Researcher: The target is chloramphenicol resistance protein: MTVSESVIRWLKGFDASRLKTVNTDMLTADVKSYALIKEPVQNVQSFLSGRKIITDHFTLMARLSSKTDSTRIGNSGFGEALADWIGVQNAAGNYPAVEDAKVQEISVTTPFYLGKSEENDSLYQMTVAIKYMKEN

The starting nanobody is: QVQLVESGGGLVQAGGSLRLSCAASGFTSGTPTIAWFRRAPGKEREFVAAIYLRAGLTIYTDSVKGRFTISRDHAKNTVSLQMNSLRPEDTAVYYCATYSRSRNKIYWGQGTRVTVSA

This is the structural model for those sequences.
Amino acid sequence: MTVSESVIRWLKGFDASRLKTVNTDMLTADVKSYALIKEPVQNVQSFLSGRKIITDHFTLMARLSSKTDSTRIGNSGFGEALADWIGVQNAAGNYPAVEDAKVQEISVTTPFYLGKSEENDSLYQMTVAIKYMKEN
Amino acid sequence: QVQLVESGGGLVQAGGSLRLSCAASGFTSGTPTIAWFRRAPGKEREFVAAIYLRAGLTIYTDSVKGRFTISRDHAKNTVSLQMNSLRPEDTAVYYCATYSRSRNKIYWGQGTRVTVSA
């Protein structure tokens, strides 16, 4: 199971019904669609013991309805709640289960933000970083 | 100083109901996000529910959806967790919590024990 798959499974703890289907690396044209896109940048710190501390970066993209001010306000509230939920889980030590690794931190690095507005829907995005340790 | 005080725990038979309350004080601005966690014997603390007041959004872990309802009394600055159709696997110490994004810190209550007998 990839780090991406582990993060997606963990994110469903926020709102499984809204996040029922989250695609990896591709966002569909459908309204209420979500994707977790792995960013190409990875930070690796290597130790003489063979231990590595790895930081992966992801963009969560969402295509959401934006026809009315009420809907747009709701989308912003969703993003704020998700960012807070991630912060709560991180501070509580509740992390994605990453195979053969110990997760040390998961955090929002860029808050949920309206990227592109169209007449009926909008693209929102947020950036998340996960830091984990691998032995050997 | 942020303070969270839980109440309402107790012993109940399966199928019964309990209402937990979280009294929160010491916030300097805004209405905080309030979450409930629980820790069952021998298990890690797990997320149960949260209310995100600016968003008007409530969130529940799957195992409690349809059975638990989180709500707020704005005038009293309290958050309640109504727990219906209780099961033995709901037995845990329940904690309310709030998160400060500026401090990157979670504040915990002392917990209230819920025991659900078969």

Modeller: Every structure and outcome here is a computed prediction, not a laboratory measurement.

Researcher: Numbering the binder sequentially, what happens with isoleucine 59 to alanine and tyrosine 99 to serine?

Modeller: Predicted affinity falls sharply. In the parent, the best design so far, Ile59 in CDR2 rests against target Phe14, while Tyr99 in CDR3 covers target Gly87, Val88 and Ala91. The candidate has no reliable pose. Shrinking both side chains probably removes useful packing, though their effects cannot be separated.

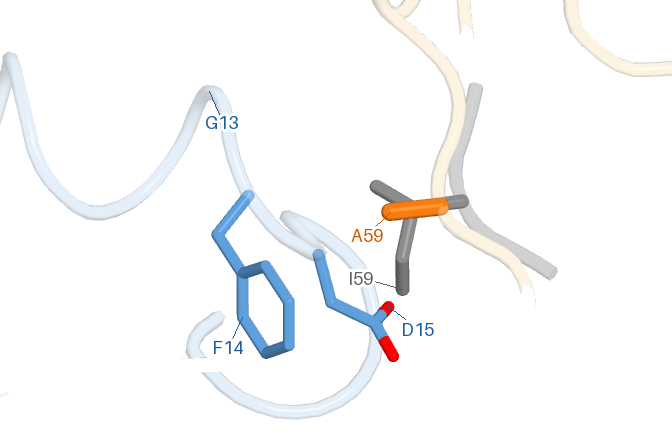
Isoleucine 59 to alanine near target Phe14, with the old side chain gray, the new one orange and target residues blue. Here and below, any dashes link polar atoms that lie close in one sampled model; the discussion ignores those that don't recur across predictions.

Researcher: What about arginine 54 to lysine with isoleucine 59 to phenylalanine?

Modeller: Predicted affinity is about level, so the parent stays. In CDR2, Lys54 preserves the salt bridge to target Glu80, and Phe59 reaches target Trp85 as well as Phe14. Binder Ala55 loses its contact with target Gly77, possibly offsetting that gain.

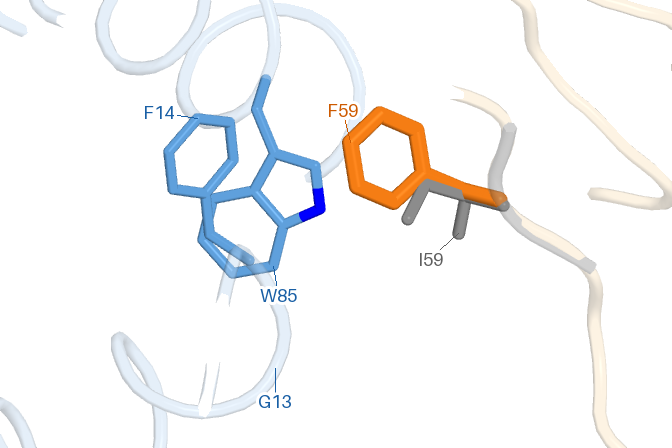
Isoleucine 59 to phenylalanine beside target Phe14 and Trp85, with the old binder overlaid on the new pose.

Researcher: And alanine 55 to histidine with isoleucine 106 to threonine?

Modeller: The predicted effect is negative. The parent's Ala55 lies against target Gly77, and its Ile106, in CDR3, against target Ala91. Histidine may crowd the first spot and threonine may be too polar for the second, but no dependable pose is available to confirm either.

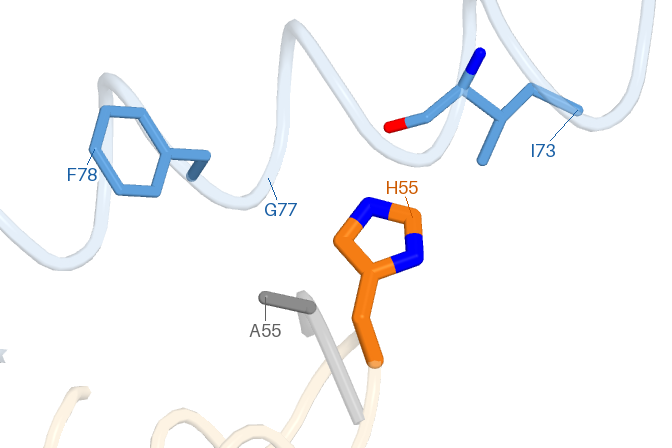
Alanine 55 to histidine near target Ile73, Gly77 and Phe78.

Researcher: How does arginine 54 to lysine fare with arginine 101 to tyrosine?

Modeller: Predicted affinity falls steeply, and the binder's placement becomes uncertain. The parent's Arg101, in CDR3, forms a salt bridge with target Asp84 and a hydrogen bond to the backbone of target Glu80. Since Lys54 is tolerated in another pairing, losing the charge at 101 is the likelier cause.

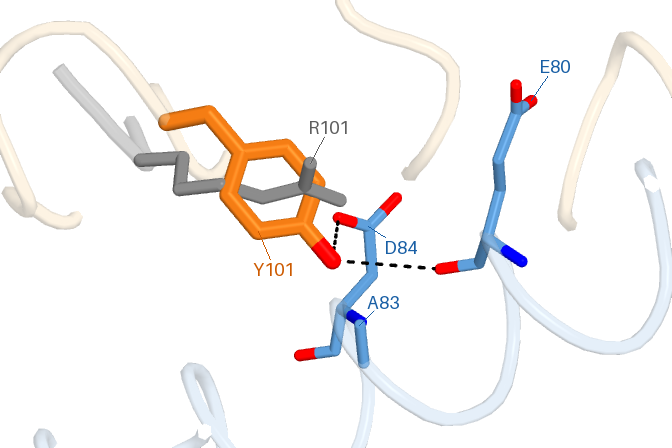
Arginine 101 to tyrosine near target Glu80 and Asp84.

Researcher: What about isoleucine 59 to alanine with isoleucine 106 to valine?

Modeller: Predicted affinity falls. Both substitutions trim hydrophobic side chains, which in the parent meet target Phe14 and Ala91 respectively. The new contacts are unresolved, but shorter side chains plausibly leave those surfaces less covered.

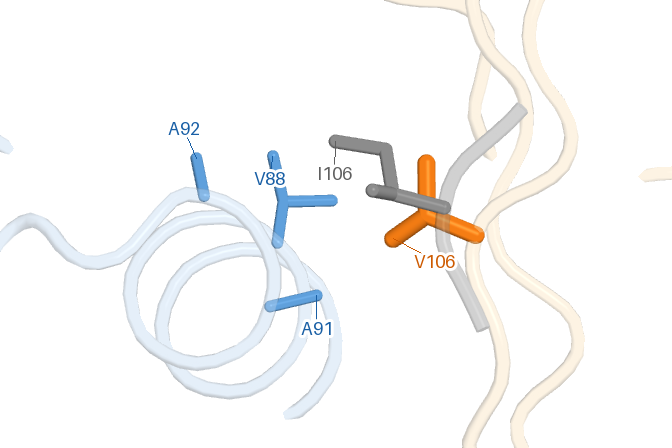
Isoleucine 106 to valine near target Val88, Ala91 and Ala92.

Researcher: And tyrosine 99 to histidine with isoleucine 106 to leucine?

Modeller: This pair has a negative predicted effect and no trustworthy pose. In the parent, both positions face the target helix around Ala91. Histidine is smaller than tyrosine and may cover this nonpolar patch less well, although the change of shape at 106 could also contribute.

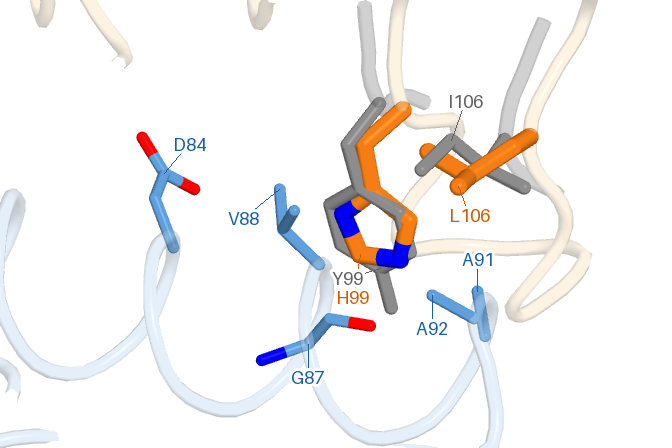
Tyrosine 99 to histidine and isoleucine 106 to leucine near target Gly87, Val88 and Ala91.

Researcher: What comes of tyrosine 52 to tryptophan with arginine 54 to glutamine?

Modeller: A fall in predicted affinity. The parent's Tyr52, in CDR2, nestles against target Ala81, Asp84 and Trp85, while its Arg54 pairs with target Glu80. Tryptophan may be too bulky, and glutamine cannot form a salt bridge, but the modelled complex is too uncertain to show which matters.

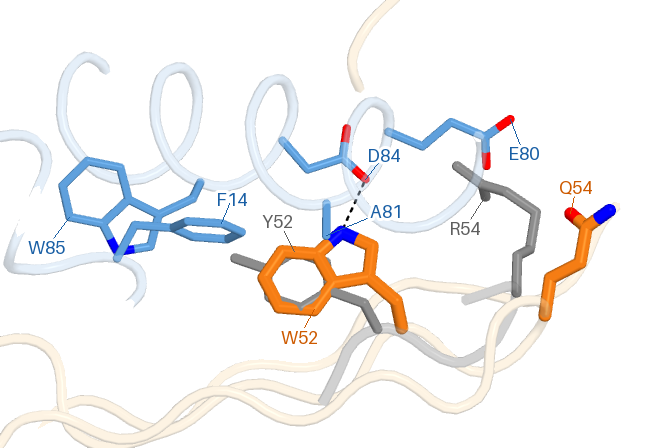
Tyrosine 52 to tryptophan and arginine 54 to glutamine near target Glu80, Ala81, Asp84 and Trp85.

Researcher: How about leucine 57 to isoleucine with isoleucine 106 to leucine?

Modeller: Predicted affinity rises, and this candidate becomes the parent. Binder residue 57, in CDR2, shifts from target Phe14 to Gly77 and Ala81. Leu106 spans target Val88, Ala91 and Ala92, where isoleucine meets only Ala91. Both substitutions keep size and hydrophobicity while moving a branch point, suggesting a better fit of shape, though neither can be credited alone.

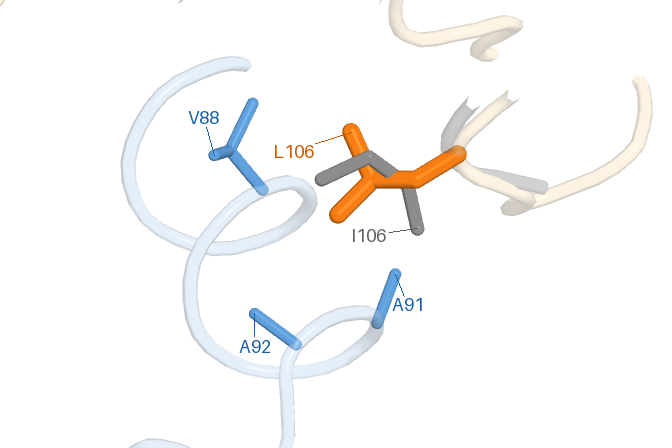
Isoleucine 106 to leucine near target Val88, Ala91 and Ala92.

Researcher: On that parent, what do tyrosine 99 to arginine and leucine 106 to tyrosine do?

Modeller: The predicted effect is strongly negative. This parent's Tyr99 lies along target Asp84, Gly87 and Val88, next to the patch under its Leu106. The candidate cannot be placed reliably. A flexible charged chain and a bulky ring may both fit poorly on this largely nonpolar surface.

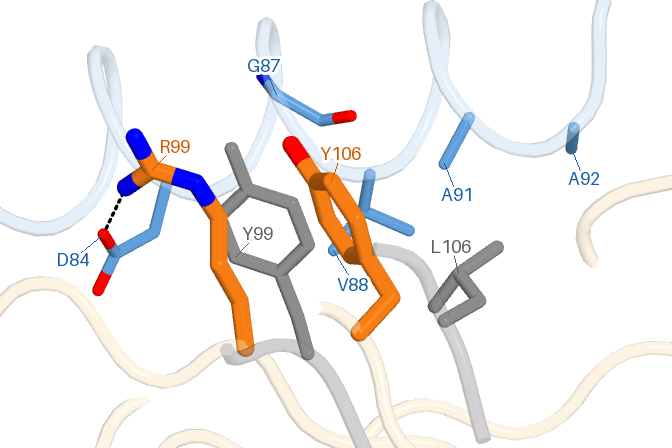
Leucine 106 to tyrosine and tyrosine 99 to arginine near target Asp84, Val88 and Ala91.

Researcher: And tyrosine 52 to tryptophan with arginine 101 to tyrosine?

Modeller: Predicted affinity falls a long way, with no clear pose. The candidate enlarges the ring facing target Ala81 and Trp85 and removes the charge paired with target Asp84. Each substitution also appears in an earlier losing pair, so both are suspect.

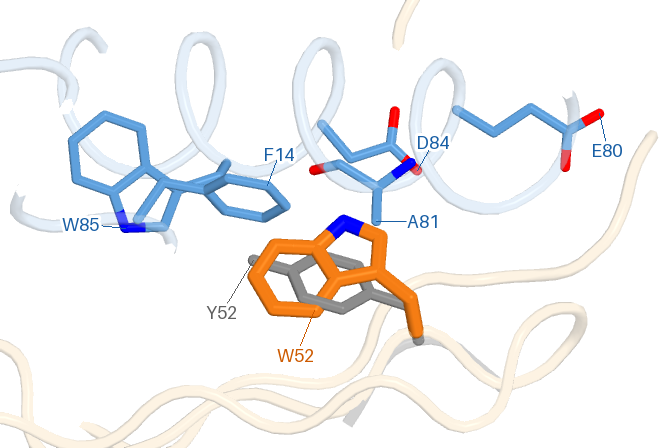
Tyrosine 52 to tryptophan near target Ala81, Asp84 and Trp85.

Researcher: What about isoleucine 59 to phenylalanine with lysine 105 to arginine?

Modeller: The predicted effect is roughly neutral, and neither is kept. Ile59 already meets target Phe14 and Trp85 in this parent, and phenylalanine adds target Ala81 without evident benefit. At CDR3 position 105, lysine and arginine alike only graze target Ala91.

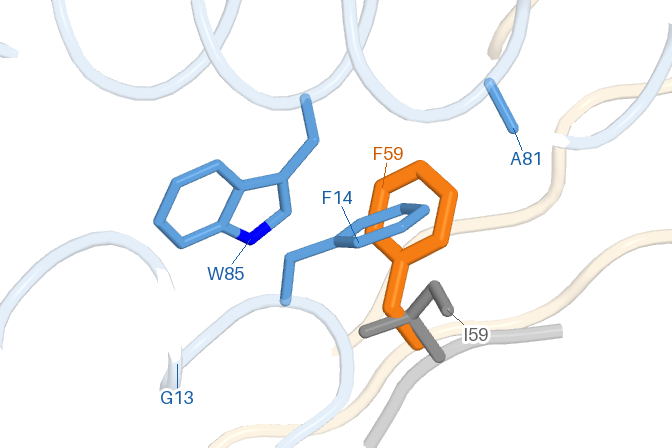
Isoleucine 59 to phenylalanine near target Phe14, Ala81 and Trp85.

Researcher: How does tyrosine 52 to arginine fare with isoleucine 59 to phenylalanine?

Modeller: There is a large fall in predicted affinity, and the new contacts cannot be trusted. Phe59 is tolerated in other candidates, which points toward Arg52. Despite the nearby target Asp84, arginine probably cannot replace a ring lying against target Ala81 and Trp85.

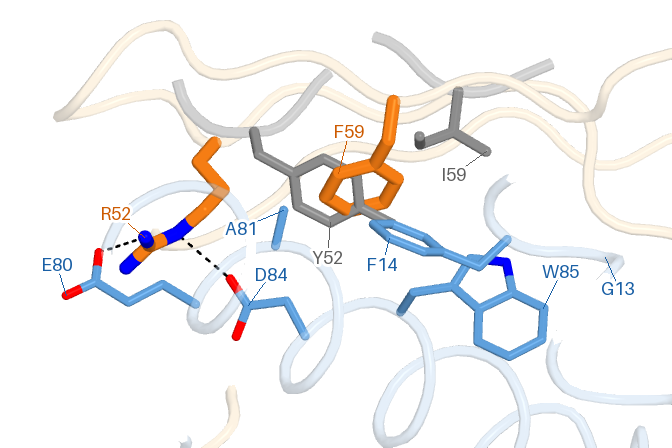
Tyrosine 52 to arginine and isoleucine 59 to phenylalanine near target Phe14, Asp84 and Trp85.

Researcher: And tyrosine 52 to histidine with isoleucine 59 to phenylalanine?

Modeller: Predicted affinity holds about steady, so the parent stays. His52 keeps target Ala81 and Asp84 and trades Trp85 for Glu80, while Phe59 adds target Ala81 to Phe14 and Trp85. This candidate differs from the previous one only at 52, so histidine suits that position much better than arginine, perhaps because it is a compact ring.

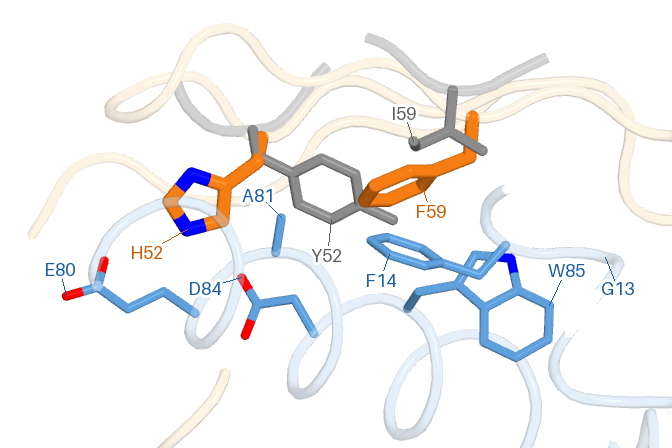
Tyrosine 52 to histidine and isoleucine 59 to phenylalanine near target Phe14, Glu80, Asp84 and Trp85.

Researcher: What happens with arginine 54 to asparagine and isoleucine 59 to phenylalanine?

Modeller: Predicted affinity is essentially unchanged, and the parent remains. Asn54 only brushes target Glu80, giving up the salt bridge, while Phe59 again adds target Ala81. Either that bridge contributes little or the extra packing compensates for it.

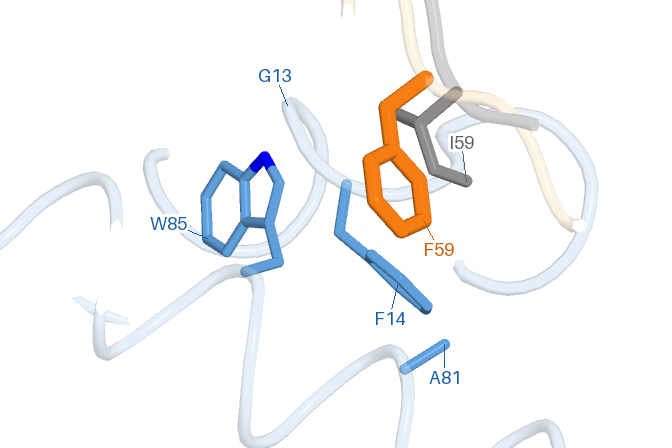
Isoleucine 59 to phenylalanine beside target Gly13, Phe14, Ala81 and Trp85.

Researcher: How about isoleucine 57 to leucine with tyrosine 99 to glutamate?

Modeller: The predicted effect is heavily negative, leaving no settled pose. Position 57, which faces target Gly77 and Ala81 in the parent, reverts to its starting residue. Glutamate removes the ring over target Gly87 and Val88 and may be repelled by target Asp84, though the reversion could share the blame.

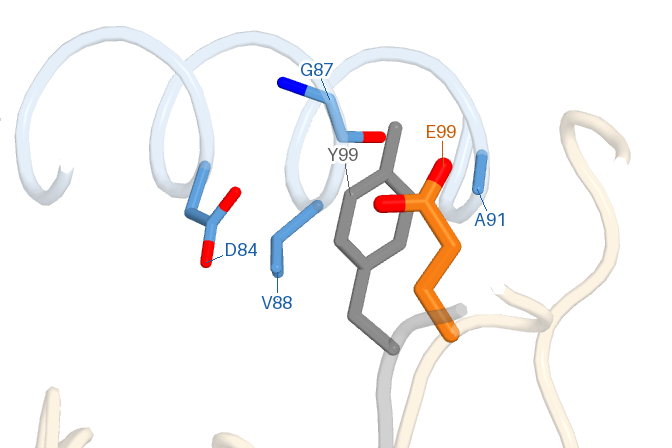
Tyrosine 99 to glutamate near target Asp84, Gly87 and Val88, with the candidate overlaid on the parent's pose.

Researcher: What about tyrosine 52 to phenylalanine with asparagine 104 to lysine?

Modeller: The predicted effect is positive, and both substitutions carry forward. Phe52 keeps tyrosine's contacts with target Ala81, Asp84 and Trp85, so the hydroxyl seems dispensable. In CDR3, Asn104 skims target Gly87, Asn90 and Ala91, and Lys104 skims only Ala91. Binder Tyr99 gains target Ala91 and loses Asp84. These small shifts do not clearly explain the improvement.

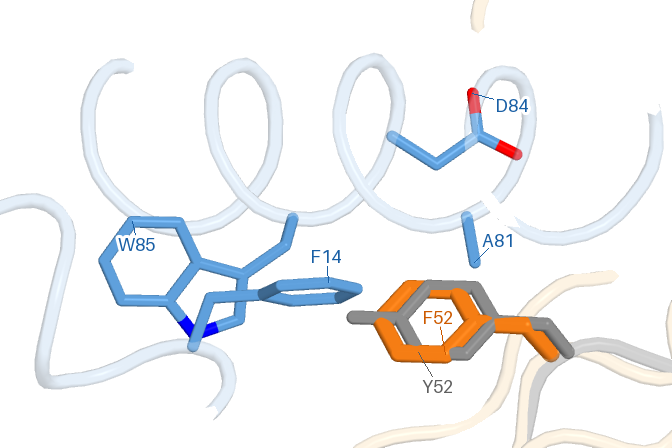
Tyrosine 52 to phenylalanine near target Ala81, Asp84 and Trp85.

Researcher: And phenylalanine 52 to histidine with arginine 54 to asparagine?

Modeller: Predicted affinity rises, making this the new parent. His52 exchanges target Trp85 for Glu80 while keeping Ala81 and Asp84. Asn54 loses the salt bridge and makes no lasting contact. Elsewhere, binder Thr33, Ile57 and Ile59 gain packing against target Asp84, Phe78 and Trp85 respectively, so the smaller side chains may let their neighbours settle closer. Each new residue appears in a neutral candidate with Phe59 on the earlier parent, which suggests the benefit depends on context.

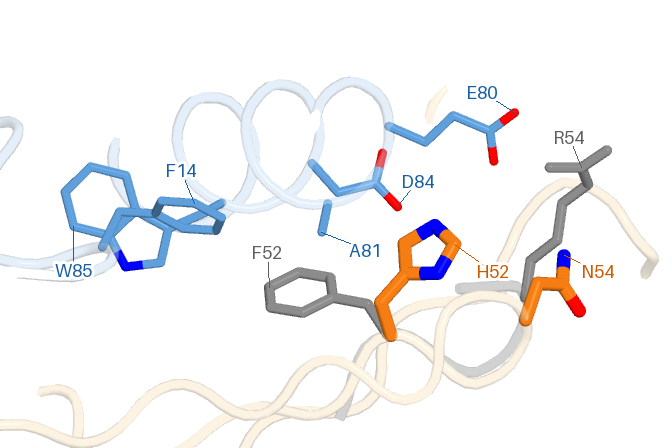
Phenylalanine 52 to histidine and arginine 54 to asparagine near target Glu80, Ala81, Asp84 and Trp85.

Researcher: Which design ranks best overall?

Modeller: That candidate, with predicted affinity far above the start. It carries His52, Asn54, Ile57, Lys104 and Leu106: QVQLVESGGGLVQAGGSLRLSCAASGFTSGTPTIAWFRRAPGKEREFVAAIHLNAGITIYTDSVKGRFTISRDHAKNTVSLQMNSLRPEDTAVYYCATYSRSRKKLYWGQGTRVTVSA

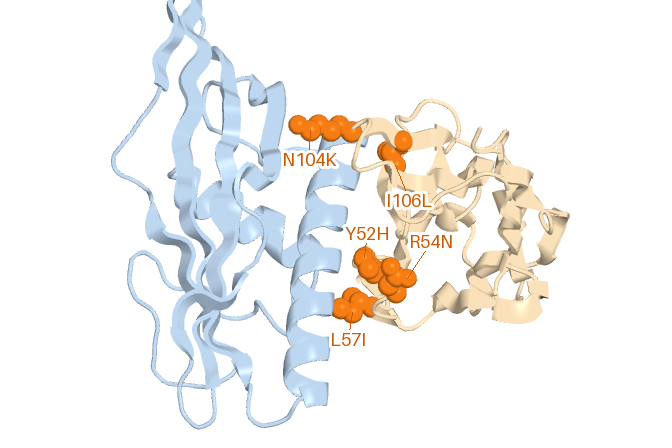
The whole final complex, with the target pale blue, the binder pale orange and side chains that differ from the start as orange spheres.

Researcher: What does this target want from a binder?

Modeller: The predictions favor close-fitting hydrophobic cover on two helical patches. The target's Gly87, Val88, Ala91 and Ala92 take the binder's Tyr99 and Leu106, supported by framework Phe37. The target's Phe14, Phe78, Ala81 and Trp85 take binder isoleucines at 57 and 59, with phenylalanine at 59 tolerated but offering no clear gain.

Between the patches, target Asp84 is best served by a salt bridge from Arg101 and a hydrogen bond from Thr33 in CDR1. Binder position 52 favors a single ring, with histidine alongside Asn54 ranking highest, so the salt bridge to target Glu80 appears optional. Position 55 stays small against target Gly77.

The predictions argue against tryptophan or arginine at 52, histidine at 55, alanine at 59, serine, histidine or a charged residue at 99, tyrosine at 101, and valine, threonine or tyrosine at 106. Those cautions come from paired substitutions, so each residue's share of the loss remains an inference.